Biochemist: This site mixes exposed aromatic rings with polar and charged loops. How can a binder cover the greasy parts without leaving polar groups buried and unpaired?

The target is a ketosteroid isomerase-like protein from Deinococcales: MNDQEILNFLRRHLESIYTRDWITYQATTAEDLALYEHFVTPHRQDGLAFHRFMIENSWATGGRSHHLSLLEPRVQWLADGQVAVISYTLMLSLASDSGIEHRSVNETRVIENREGEWQVVHVHKSPAGA

The starting minibinder has 74 residues: MTIVEKAKKYVESQGKDTSIAFSLLRYHILQANGDDEKLKDTIKSMVENADELNFFDFGFDDEFLDALKEILDN

Co-folded model of the target and the binder:
């Protein structure tokens, strides 16, 4: 597993959230996930329940064309290549009646190889700059 | 009344609202499981970040936000 391969995994995982793809989300995320979703709550959310709720309740882009950009991604390999810590700014671009709108958030995701299965085990989000 | 009690009463008074914002409030009432400070912090976060949540069409309109602010008041 190299930087480009784990970034491709990360992109597939992120797309599953914004396209309501529960099967891919569940396949790429550990059941013991620790999640900080700062837009919603300052408290840690454990497990898959929050994103299952959001996918089931149409967190998706409402049918609007979208694009996910990983800005300035950095991959740090730990545990002899069995853990990747990925830090980046996620920019979501959505088509609207007035053109294209952008929202950005800083994210860190920790991805672990568990017996040959890569899974996101930790997500931390914080505000991006204006 | 506690934050949890006020929030539950508000949800019960609104009937079958289907907006994502309303469903998110119901979700976090259940997740707080009676923890008043946890729910208070979450409602504060929703009010503070309503513009970002509305980017995703969650439906945080003025009436809903006013209700959340009322729940936060003593």
């Amino acid at each position: 597993m190299n930087d480009q391969e784990i970034l491709n995994f990360l992109r597939r995982h992120l797309e599953s959230i914004y396209t309501r793809d529960w099967i891919t989300y569940q396949a790429t995320t550990a059941e013991d996930l620790a999640l900080y979703e700062h837009f919603v709550t300052p408290h840690r959310q454990d497990g898959l329940a929050f994103h299952r709720f959001m996918i089931e309740n149409s967190w998706a882009t409402g049918g609007r064309s979208h694009h996910l950009s990983l800005l300035e991604p950095r991959v740090q390999w730990l545990a002899d290549g069995q853990v990747a810590v990925i830090s980046y700014t996620l920019m979501l671009s959505l088509a609207s009646d007035s053109g294209i709108e952008h929202r950005s958030v800083n994210e860190t995701r920790v991805i672990e190889n568990r017996e040959g299965e890569w899974q996101v085990v930790h997500v931390h989000k914080s505000p991006a700059g204006a | 009344m506690t934050i949890v009690e006020k929030a539950k009463k508000y949800v019960e008074s609104q009937g079958k609202d289907t907006s994502i914002a309303f469903s998110l409030l119901r979700y976090h009432i259940l997740q707080a499981n009676g923890d008043d400070e946890k729910l208070k912090d979450t409602i504060k976060s929703m009010v503070e970040n309503a513009d970002e949540l509305n980017f995703f069409d969650f439906g945080f309109d003025d009436e809903f936000l006013d209700a959340l602010k009322e729940i936060l008041d003593n």

Structural biologist: The binder's second helix meets a helical patch around target Phe53, while its third runs along the loop from target Phe39 to His43 and reaches the strands. All structures and outcomes here are computational predictions, presumably reasonable guesses but not measured results. Each candidate is compared with the parent sequence, the best so far, and replaces it only by ranking better.

Biochemist: What does Tyr27Phe do?

Structural biologist: The tyrosine lies against target Ala49, Phe50 and Phe53, hydrogen-bonding to the Phe50 backbone. The candidate ranks better and becomes the parent sequence. Phenylalanine keeps those neighbours, so the hydroxyl's bond may not repay the cost of taking it out of water.

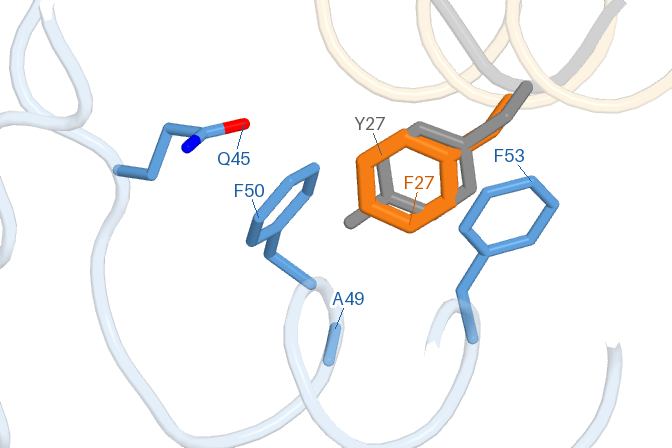
Tyr27Phe, with the old side chain gray, the new one orange, and target Ala49, Phe50 and Phe53 blue. Throughout, dashed lines are the polar contacts of just the one model drawn; the text goes by what most predictions agree on, which may be fewer bonds.

Biochemist: And Phe55Leu with Phe58Ser?

Structural biologist: Binder Phe55 rests on target Leu92, Leu94, Glu101 and Arg103, its backbone hydrogen-bonded to Arg64; binder Phe58 touches target Met54 and Trp59. Predicted affinity is far lower. The binder can no longer be placed reliably, suggesting that one or both rings anchor it.

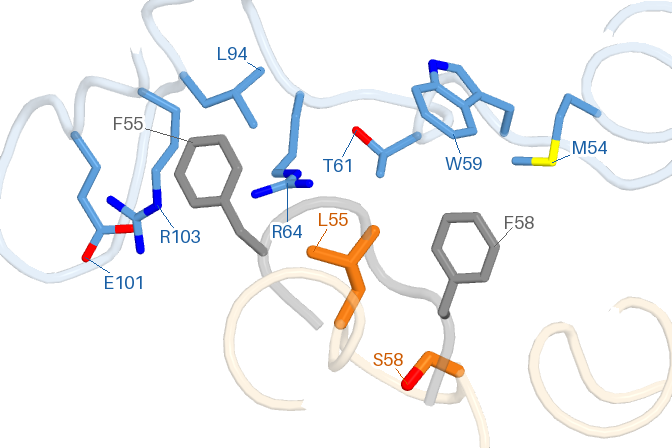
Phe55Leu and Phe58Ser laid onto the earlier pose, near target Met54, Trp59, Leu94 and Arg103.

Biochemist: What about Ile20Leu and Ala32Leu?

Structural biologist: The isoleucine touches target Asn57; the alanine has no lasting target contact. The pair is predicted to be beneficial and carries forward. Binder Leu20 still meets Asn57, Leu32 finds no steady partner, and binder His28 and Ser45 lose interactions with target Val40. These contacts don't explain the gain.

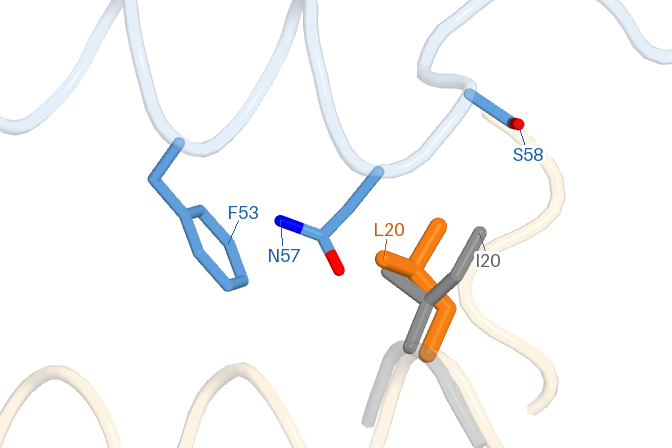
Ile20Leu beside target Phe53, Asn57 and Ser58.

Biochemist: How do Phe56Tyr and Asp57Gly fare?

Structural biologist: The phenylalanine contacts target Phe39, Trp59 and Leu92, and the aspartate forms a salt bridge with target Arg64. The predicted effect is positive, and both are kept. Tyrosine retains Phe39 and Leu92, while glycine only grazes Arg64. Glycine may ease the turn out of the third helix, but neither replacement can be credited alone.

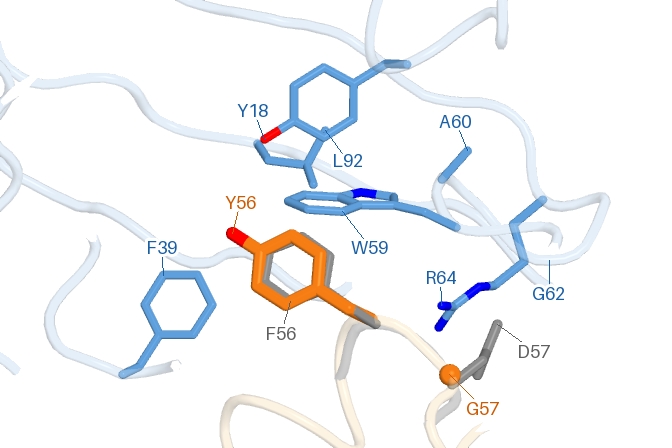
Phe56Tyr and Asp57Gly near target Phe39, Trp59, Arg64 and Leu92.

Biochemist: What happens with His28Met, in the second helix?

Structural biologist: The histidine just brushes target Val40, Thr41 and Gln45. The replacement is predicted to be neutral, so the parent sequence stays. Methionine settles against target Val40, Thr41 and Phe50, and binder Gln31 gains a hydrogen bond to target Gln45. Perhaps immobilizing a flexible side chain offsets the added packing.

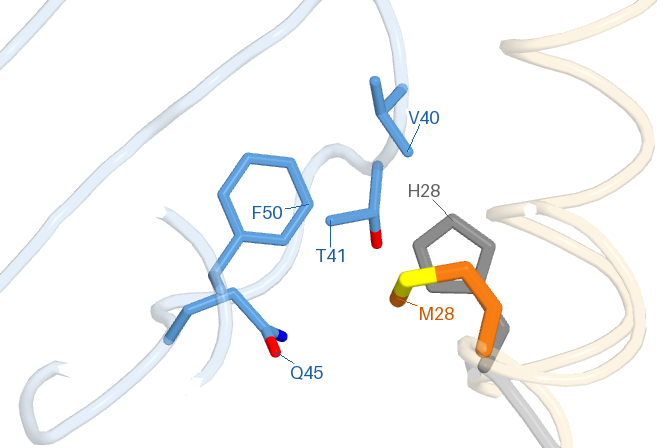
His28Met beside target Val40, Thr41, Gln45 and Phe50.

Biochemist: Suppose His28Met comes with Leu30Asp?

Structural biologist: The histidine has those same light contacts, and the leucine has no regular partner on the target. This candidate ranks about the same. Methionine packs as before, binder Leu24 reaches target Val40, and the aspartate stays off the interface, which probably explains why its charge is tolerated.

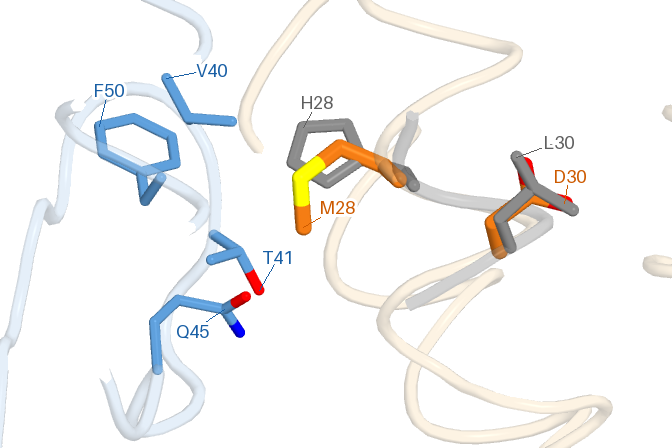
His28Met and Leu30Asp, with target Val40, Thr41 and Phe50.

Biochemist: And Lys40Arg, in the third helix?

Structural biologist: The lysine makes no persistent contact with the target. Predicted affinity is essentially unchanged. Arginine makes none either, and keeping the same charge away from the interface plausibly alters little.

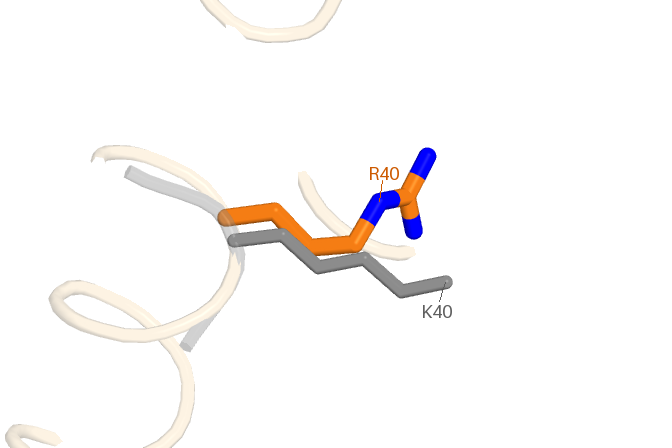
Lys40Arg, with no target residue close enough to draw.

Biochemist: What does Thr42His do?

Structural biologist: The threonine sits against target Thr41 and hydrogen-bonds to it. The replacement is computed to be strongly unfavorable. Histidine keeps both interactions and adds target His43, while binder Phe58 gains target Trp59, so the contacts offer no clear explanation. The larger ring may fit awkwardly against this loop.

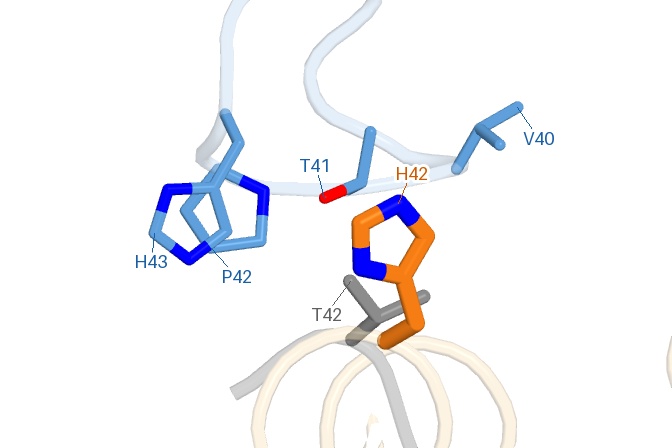
Thr42His beside target Val40, Thr41, Pro42 and His43.

Biochemist: How about Leu24Met with Glu52Leu?

Structural biologist: The leucine touches target Phe53; the glutamate lies on target Phe39 and pairs with the charge of Arg103. The predicted effect is neutral. Methionine adds target Val40, the new leucine contacts Phe39 and Arg103, and binder Leu20 and Phe58 reach target Trp59. Extra nonpolar contact may compensate for the lost salt bridge.

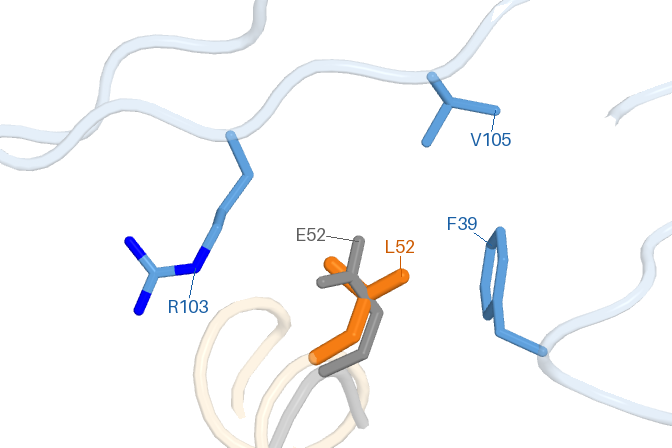
Glu52Leu near target Phe39, Arg103 and Val105.

Biochemist: What comes of Lys38Arg and Leu53Ile?

Structural biologist: The lysine rests on target His43 and the leucine on target Phe39. This candidate ranks worse. Both partners remain, while binder Ser45 gains a hydrogen bond to the Phe39 backbone and binder Phe58 meets target Phe53. Nothing there accounts for the decline, though isoleucine's branching near the backbone may suit the helix less.

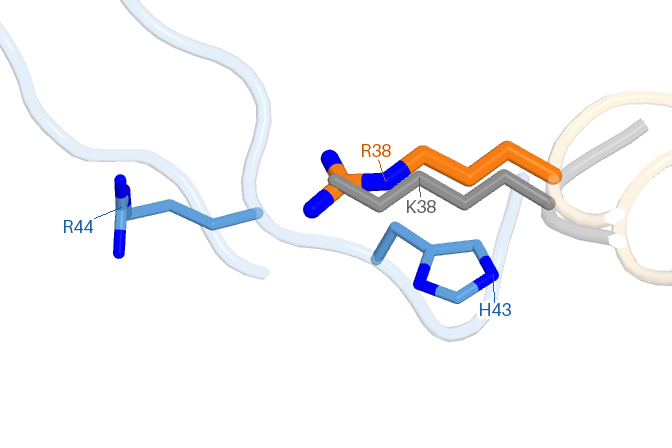
Lys38Arg beside target His43 and Arg44.

Biochemist: And Asp41Met with Tyr56Glu?

Structural biologist: The aspartate touches and hydrogen-bonds to target His43, and the tyrosine covers target Phe39 and Leu92. Together, the replacements are predicted to be highly deleterious. Methionine only skims target Pro42, and glutamate has no stable partner. Despite some new contacts elsewhere, binder Glu52 loses its salt bridge, Phe55 its backbone hydrogen bond, and Phe58 its hold on target Met54. Losing the His43 bond or putting a charge by a nonpolar patch could each contribute.

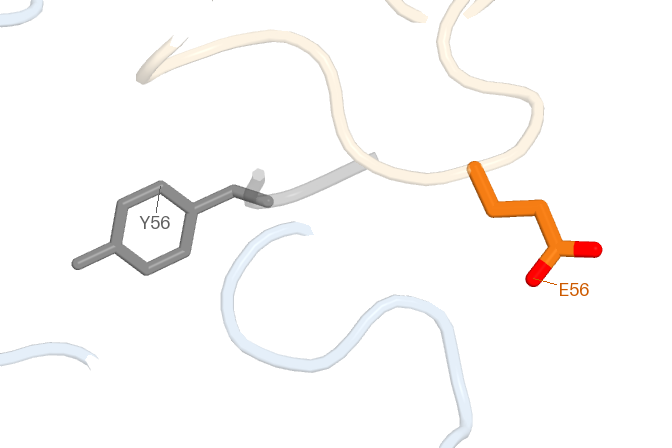
Tyr56Glu, with the old binder laid onto the new pose and no target residue near enough to draw.

Biochemist: What about Lys38Glu and Glu52Gly?

Structural biologist: The lysine meets target His43, and the original glutamate engages target Phe39 and Arg103. The predicted effect is strongly negative. Binder Glu38 still touches His43, but glycine scarcely reaches Arg103. Since the candidate with leucine at 52 tolerates losing the salt bridge, lost packing or helix stability seems likelier, although the charge reversal at 38 may also matter.

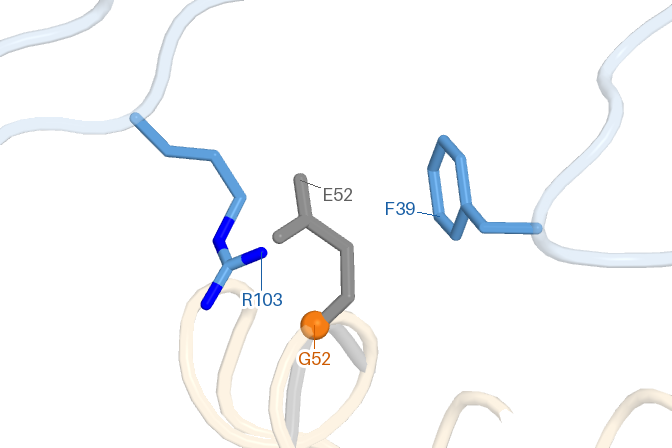
Glu52Gly beside target Phe39 and Arg103.

Biochemist: How do Leu24Phe and Thr42Trp compare?

Structural biologist: The leucine contacts target Phe53, and the threonine bonds to target Thr41. The candidate ranks far worse. Phenylalanine spreads over target Phe50, Phe53 and Met54, but tryptophan trades Thr41 for target Val40. Binder Met46 and Asn49 gain loop contacts, while binder Phe55 loses target Leu92. Bulk at 42 may shift the interface, consistent with Thr42His, though the phenylalanine could share responsibility.

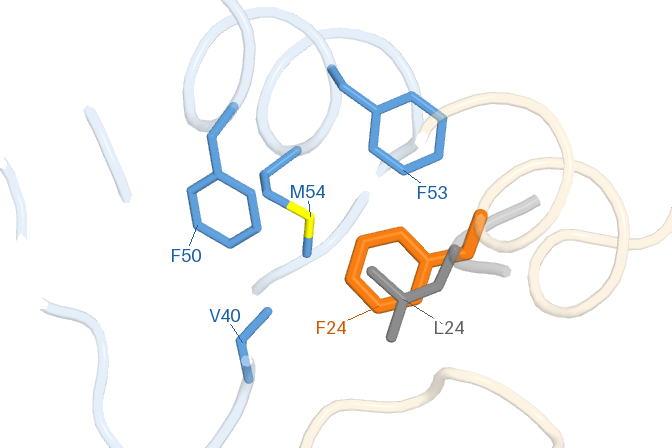
Leu24Phe near target Val40, Phe50, Phe53 and Met54.

Biochemist: And Leu20Ser with Leu53Phe?

Structural biologist: These leucines touch target Asn57 and Phe39, respectively. Predicted affinity stays about level. Serine makes only glancing contacts around Asn57, the new ring meets target Phe39 and Val40, and binder Asn49 hydrogen-bonds to the Phe39 backbone. A loss at one position may balance a gain at the other.

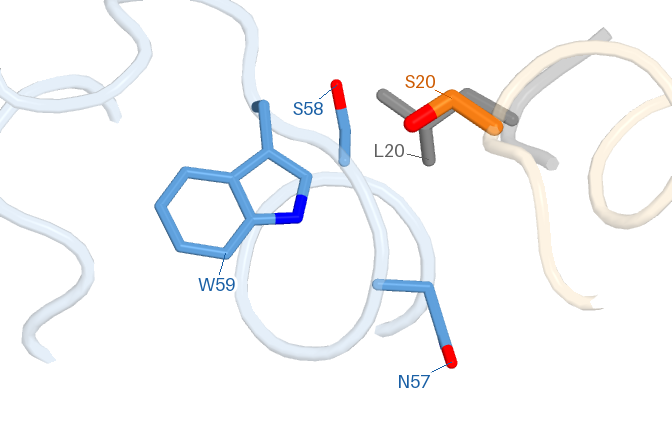
Leu20Ser beside target Asn57, Ser58 and Trp59.

Biochemist: What happens when Ser23Val accompanies Tyr56Glu?

Structural biologist: The serine lies against target Phe53, and the tyrosine against target Phe39 and Leu92. This pair is computed to be very unfavorable. Valine keeps Phe53, but glutamate ends up near target Asp97, where like charges should repel. Both candidates containing Tyr56Glu fall sharply, which implicates it without isolating it.

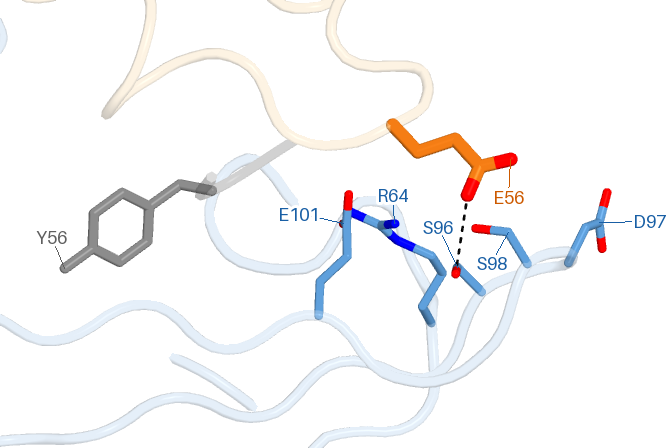
Tyr56Glu, with the old binder laid onto the new pose, near target Arg64, Asp97 and Glu101.

Biochemist: How about Thr42Val and Phe58Tyr?

Structural biologist: The threonine hydrogen-bonds to target Thr41, and the phenylalanine leans on target Met54. Predicted affinity is much lower. Valine only brushes the loop around Thr41, and tyrosine sits loosely by target Phe50, Phe53 and Met54. Valine has threonine's size without its hydroxyl, so the missing bond may matter, as may tyrosine's polar tip beside a greasy surface.

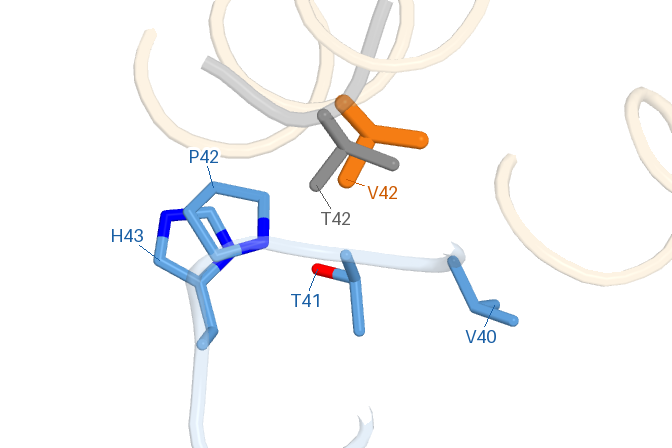
Thr42Val beside target Val40, Thr41, Pro42 and His43.

Biochemist: What do Leu53Pro and Tyr56Phe do?

Structural biologist: Both original residues touch target Phe39, and the tyrosine also meets target Leu92. The candidate ranks far worse. Proline has no steady contact, while phenylalanine lies among target Glu37, Phe39, Val40, Phe50, Met54 and Trp59. Other packing appears, but binder Glu52 loses its Phe39 contact and salt bridge, and binder Phe55 its backbone hydrogen bond. Proline probably distorts the third helix, since phenylalanine at 56 is accommodated in the starting design.

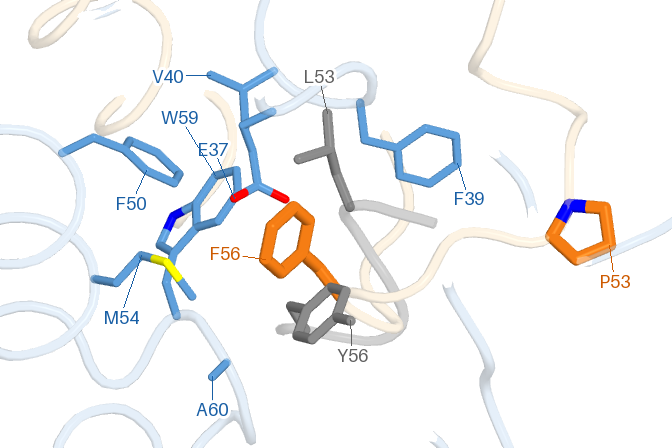
Tyr56Phe and Leu53Pro near target Phe39, Phe50, Met54 and Trp59.

Biochemist: Which design ranks best overall?

Structural biologist: The one carrying Ile20Leu, Tyr27Phe, Ala32Leu, Phe56Tyr and Asp57Gly. It ranks far better than the start, and its interface is predicted with confidence.

Its sequence is: MTIVEKAKKYVESQGKDTSLAFSLLRFHILQLNGDDEKLKDTIKSMVENADELNFYGFGFDDEFLDALKEILDN

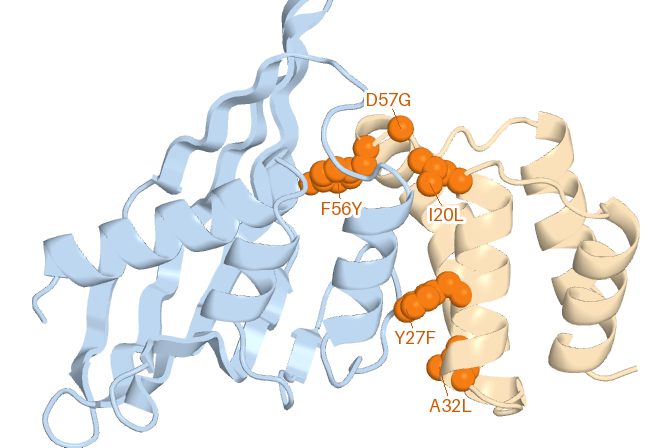
The final complex, with the target pale blue, the binder pale orange, and side chains that differ from the start as orange spheres.

Biochemist: So what does this target want from a binder?

Structural biologist: The predictions favor aromatic rings on its nonpolar patches: binder Phe27 on target Ala49, Phe50 and Phe53; binder Phe55 on the strands around target Leu92 and Leu94; binder Tyr56 on target Phe39 and Leu92; and binder Phe58 on target Met54. Among these, only the preference for phenylalanine over tyrosine at 27 rests on a lone replacement.

Along the target's loop, they favor small polar partners, especially binder Thr42 for target Thr41, and possibly binder Asp41 for target His43. Binder position 52 appears to need enough side chain to reach target Phe39 and Arg103, and position 53 a leucine or phenylalanine against Phe39. Binder positions 28, 30 and 40 tolerate the replacements tried.

The predictions argue against bulk at binder position 42 and, from paired replacements, against negative charge at 56, removing the rings at both 55 and 58, and glycine at 52 or proline at 53 within the helix. Added contacts alone don't ensure higher predicted affinity.